# Shaping a nanobody interface against FlgB

The target is FlgB, a flagellar basal body rod protein from Burkholderiaceae: MSIDLVSAIVSKALDGLFVRQTVTADNIANANSDGFTPARISFEDALRAAASPRHGDEPTRVSERVAGVTPTLDLAAMNRSEGVQLDQEIATASETSARYAMLTGMLDRTLQLQTLAIKGV

The starting binder is a 124-residue nanobody: QVQLVESGGGLVQPGGSLRLSCVASGFTFSSAIFLDMGWFRQAPGKEREGLSLINIDPSGTTSYSDSVKGRFTISRDNAKNTVYLQMNSLKPEDTAVYYCVALIVTRSSSSQYWGQGTQVTVSS

Residues are numbered sequentially along each chain, not by an antibody scheme. All structures and changes in binding described here are computed, and none has been tested by experiment.

The site on FlgB includes a helical face from Phe18 to Asp26, a loop from Gly35 to Ile41, and a second loop from Thr70 to Leu73 that leads into a helix bearing Leu75, Met78 and Asn79. The binder's CDR1 sets Phe34 against a largely hydrophobic patch, CDR2 lies along the second loop, and CDR3 reaches the helical face. Framework residues also take part, with binder Arg48 hydrogen bonding to target Thr37 and the backbone of Gly35.

Each variant is made from the best design so far, called the incumbent, and compared with it.

## The helical face and the Thr70 loop

Following S110K, the binder is predicted to hold FlgB about as tightly as the starting design does. Ser110, in CDR3, rests against target Thr22, Val23 and Asp26. Lysine forms a salt bridge with Asp26 but loses contact with Val23, and the gain may simply offset the loss. The substitution is not kept.

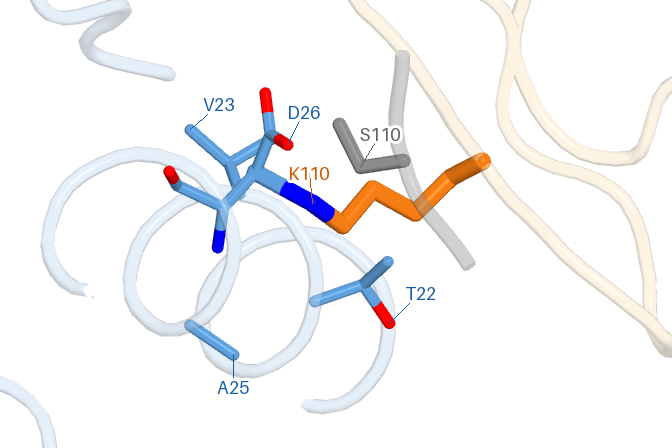
S110K beside target Thr22, Val23, Ala25 and Asp26, with the old side chain in gray, the new one in orange and target residues in blue. In every panel, a dashed line is a polar contact in that particular model; some don't hold up in repeat predictions, and the text doesn't count them.

The complex between FlgB and the variant carrying L53W and S109N is modeled as about as tight as the incumbent's. At CDR2 position 53, tryptophan meets target Leu73 and Leu75 just as leucine does, while CDR3 residue 109 only grazes target Thr22 in either form. Binder Asp36 loses its hydrogen bond to the Leu73 backbone. The larger side chains find no new partners, and the starting design stays.

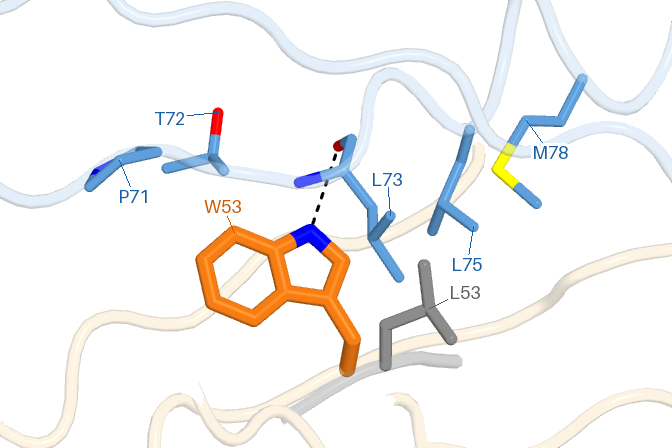
L53W near target Pro71, Thr72, Leu73, Leu75 and Met78.

With N55H and S110A together, predicted binding rises. In CDR2, Asn55 only brushes target Thr70 and Pro71, whereas histidine hydrogen bonds to Thr70. Binder Asp57 also gains a hydrogen bond to Thr70, as binder Pro58 loses contact with it. Ala110 keeps the serine's contacts with target Thr22, Val23 and Asp26, perhaps benefiting from having no hydroxyl to bury. Neither substitution can be credited alone, and both pass into the new incumbent.

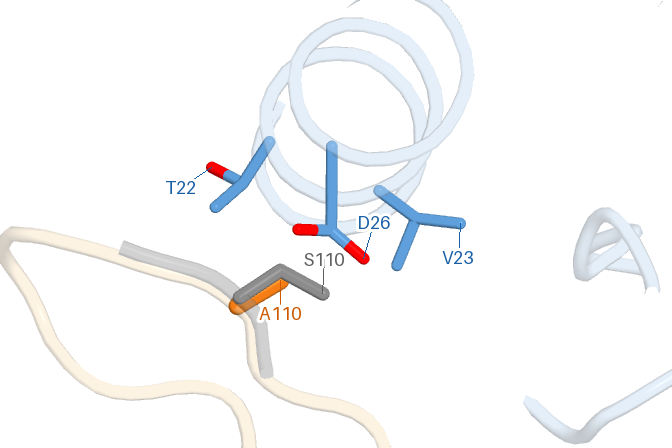
S110A against target Thr22, Val23 and Asp26.

## CDR1 and the hydrophobic patch

Following F34G and D36E, the binder is expected to bind far less tightly. The ring of binder Phe34 lies against target Val19, Ile41, Pro71, Thr72 and Leu73, and glycine keeps no stable contact there. Binder Glu36 preserves the aspartate's packing and backbone hydrogen bond with Leu73 and adds contact with Thr72. Elsewhere, binder Ala110 loses target Asp26. Removing the aromatic ring is the likeliest cause, although this pair alone cannot establish that. The variant is discarded.

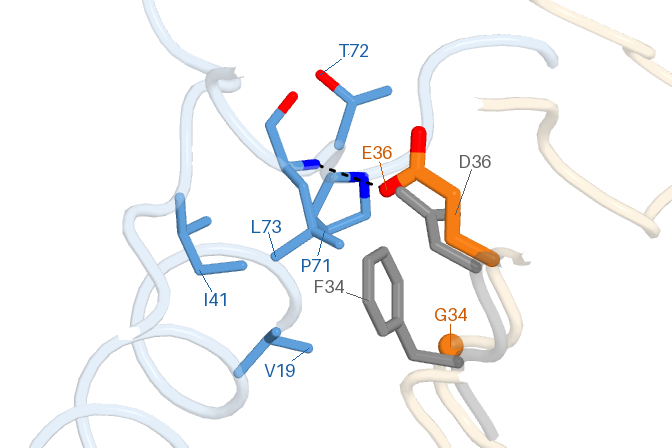
F34G and D36E with target Val19, Ile41, Pro71, Thr72 and Leu73.

## CDR2 and CDR3 around Thr70, Thr72 and Phe18

The T61V complex is predicted to be about as tight as the incumbent's. Thr61, in CDR2, has only a glancing contact with target Thr72. Valine replaces the hydroxyl with a methyl group and settles against that residue, but the added contact is apparently too small to matter. Thr61 stays.

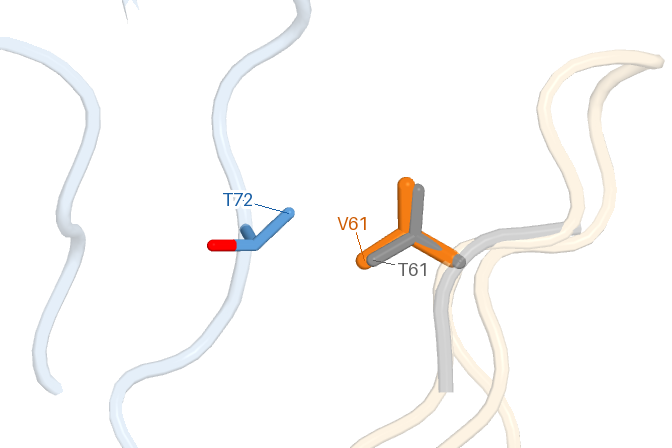
T61V next to target Thr72.

When D57S is tried, modeled binding holds steady. Binder Asp57 hydrogen bonds to target Thr70, while the shorter serine makes no lasting contact. This suggests that the bond is worth little, as is common where water can satisfy the same groups. The incumbent is unchanged.

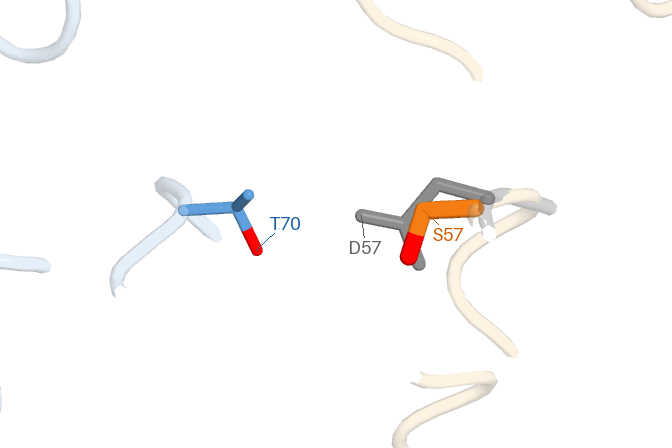
D57S next to target Thr70.

Following R107N, the binder is expected to bind about as tightly as the incumbent. At this CDR3 position, arginine and asparagine alike only skim target Phe18, so removing the long charged side chain seems to disturb little. Arg107 is retained.

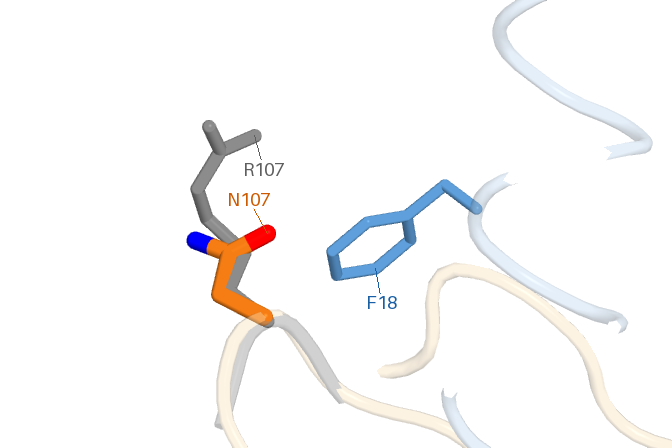
R107N near target Phe18.

The T61K variant forms a complex of about the same computed strength as the incumbent's. Lysine gives up the threonine's faint contact with target Thr72. Nearby, binder His55 gains contact with Thr72 and a hydrogen bond to the target's Pro71 backbone, while binder Asp57 loses its bond to Thr70. CDR2 appears able to trade such contacts with little net effect, and the substitution is not adopted.

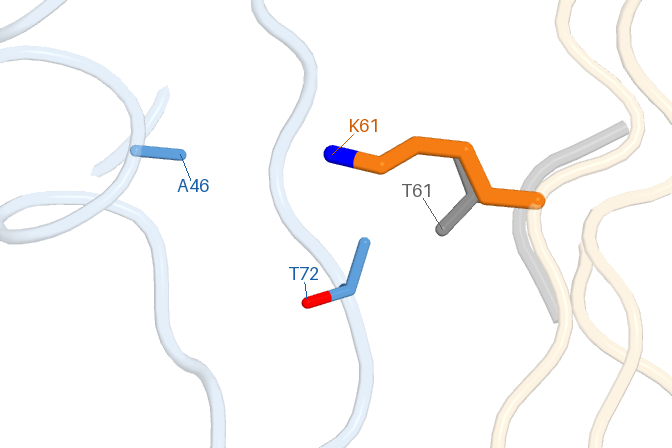
T61K with target Ala46 and Thr72.

## CDR3 along the helical face

With A110R, predicted binding drops. Binder Ala110 sits against target Thr22, Val23 and Asp26. Arginine loses Val23, as lysine did, but forms no salt bridge with Asp26 in return, which may explain why it carries a cost. Binder Phe34 also loses contact with target Ile41. Ala110 stays.

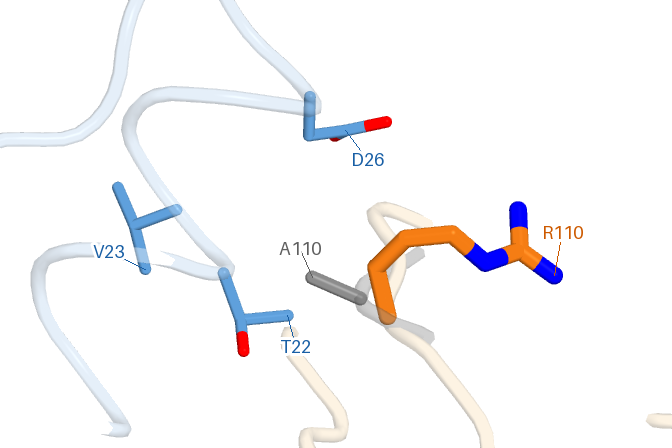
A110R against target Thr22, Val23 and Asp26.

Following L53F and V105I, the binder is predicted to hold FlgB less tightly. Phe53 in CDR2 keeps the leucine's contacts with target Leu73 and Leu75, and Ile105 in CDR3 adds target Val23 to the valine's contact with Thr22. Binder Phe40 gains contact with target Thr37 and Met78, but binder Phe34 loses Ile41, Thr72 and Leu73. The extra bulk may unseat that ring, though the effects of the two substitutions cannot be separated. Neither is kept.

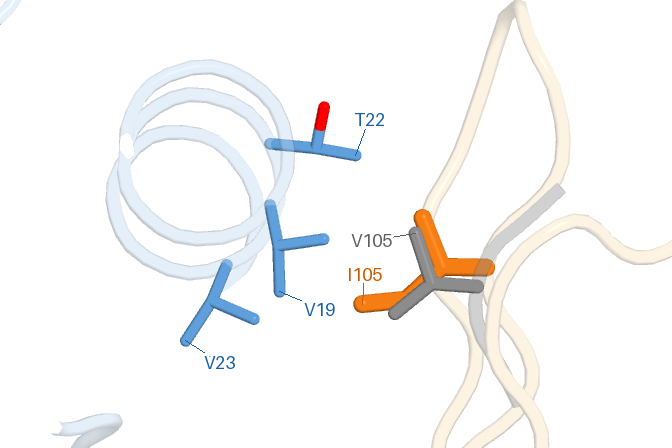
V105I beside target Val19, Thr22 and Val23.

The R107Y complex is modeled as about as tight as the incumbent's. Tyrosine lies against target Phe18, which arginine hardly reaches, while binder His55 and Asp57 lose their hydrogen bonds to target Thr70. Pairing aromatic rings is often favorable, but here any benefit seems small or is canceled. The incumbent stands.

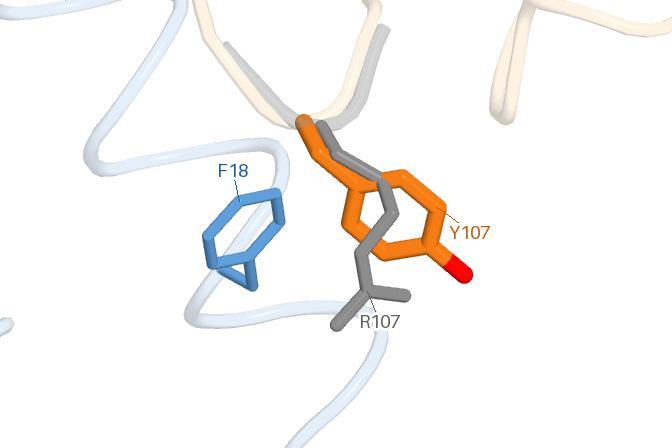
R107Y near target Phe18.

## Around Pro71, Thr72 and Leu73

When F34E and R107D are tried together, computed binding falls. Binder Glu34 only grazes target Val19, Thr70 and Pro71, in place of the phenylalanine's broad packing. Binder Asp107, like arginine, scarcely meets target Phe18. New contacts from binder His55 to target Thr72 and from binder Val105 to target Val19 do not compensate. Since position 107 has tolerated other residues, the probable cause is replacing the ring with a carboxylate at a nonpolar patch, although R107D is not tested alone. Both are dropped.

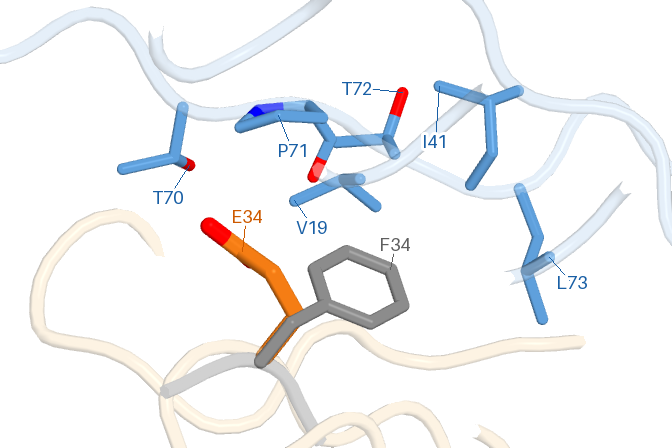
F34E with target Val19, Ile41, Thr70, Pro71, Thr72 and Leu73.

Following H55Y, the binder is expected to bind less tightly. Tyrosine rests on target Thr70 without the histidine's hydrogen bond, and binder Asp57 loses its bond to Thr70 too. R107Y loses those bonds with no net penalty, so they may not be the explanation. Binder Phe34 also loses contact with target Leu73 here, suggesting that the larger ring disturbs neighboring packing. His55 is retained.

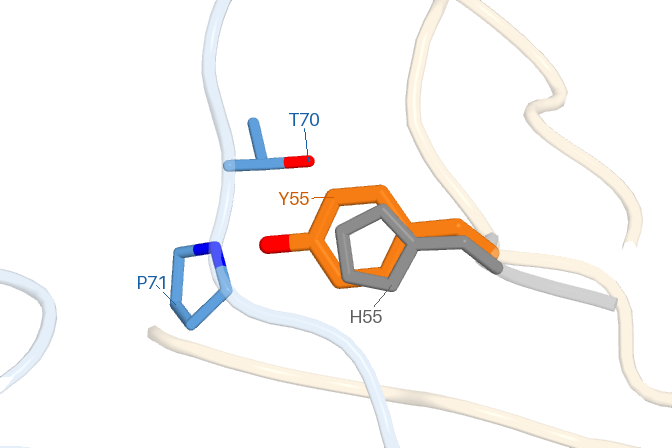
H55Y beside target Thr70 and Pro71.

The complex with D36E alone is predicted to be tighter than the incumbent's. In CDR1, both aspartate and glutamate contact target Leu73 and hydrogen bond to its backbone, but glutamate, longer by a methylene group, also reaches Thr72. That reach plausibly accounts for the gain, which comes even as binder His55 and Asp57 lose their hydrogen bonds to target Thr70. The result also points to F34G as the source of the large loss when the two were combined. This variant becomes the incumbent.

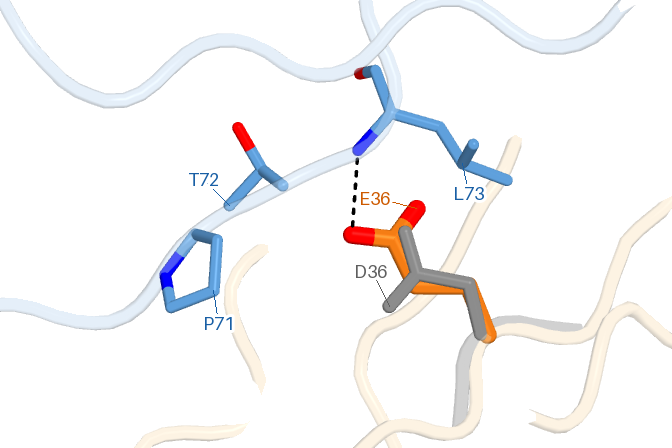
D36E beside target Pro71, Thr72 and Leu73.

With L103F, modeled binding rises. Leu103, in CDR3, contacts only target Leu73. Phenylalanine keeps that contact and extends to target Ala39 and Met78, probably filling nonpolar space that leucine leaves open. The substitution is carried forward.

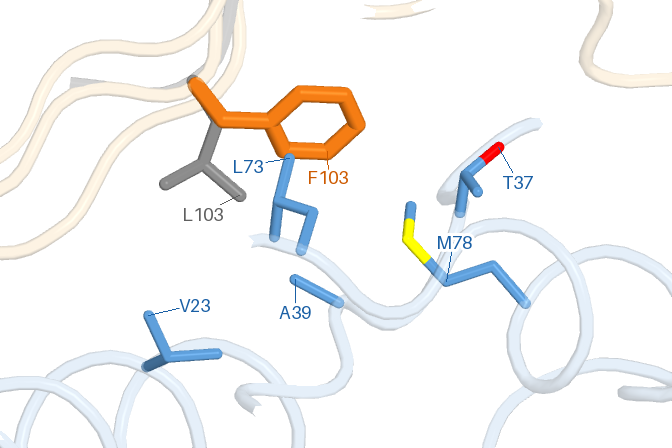
L103F among target Val23, Thr37, Ala39, Leu73 and Met78.

## The whole interface

The best design combines D36E, N55H, L103F and S110A. It is predicted to bind far better than the starting nanobody, and its interface is modeled with confidence.

Its sequence is: QVQLVESGGGLVQPGGSLRLSCVASGFTFSSAIFLEMGWFRQAPGKEREGLSLIHIDPSGTTSYSDSVKGRFTISRDNAKNTVYLQMNSLKPEDTAVYYCVAFIVTRSSASQYWGQGTQVTVSS

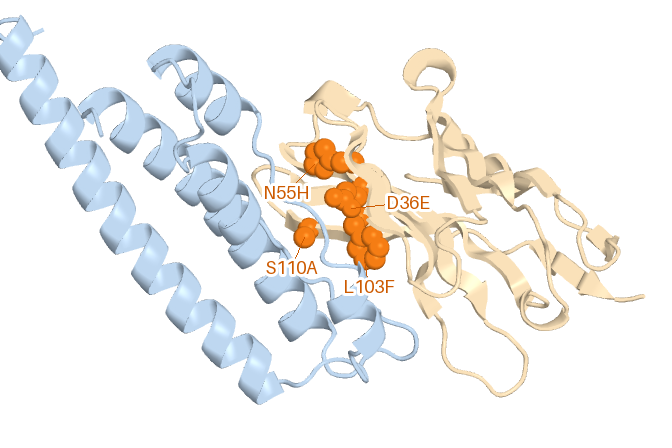
The final complex, with FlgB in pale blue, the binder in pale orange and the side chains that differ from the start as orange spheres.

The predictions favor a binder that covers the nonpolar surface around FlgB's Leu73. They call for phenylalanine at binder position 34, spanning target Val19, Ile41 and Pro71 through Leu73, and another at position 103, reaching Ala39 and Met78. Glutamate suits position 36, where it hydrogen bonds to the Leu73 backbone and contacts Thr72. Histidine at 55 and a small alanine at 110 are favored as a pair. Binder Arg48 and Gln112 hydrogen bond to the target's Thr37 loop in both the starting and final designs, although no variant tests them.

The models argue against glycine or an acidic residue at binder position 34, and against added bulk that coincides with looser Phe34 packing, as with Tyr55, Arg110, or Phe53 combined with Ile105. The substitutions tried singly at positions 57, 61 and 107 make little predicted difference. A new contact appears most useful when it extends the packing around target Leu73 and leaves the binder's Phe34 in place.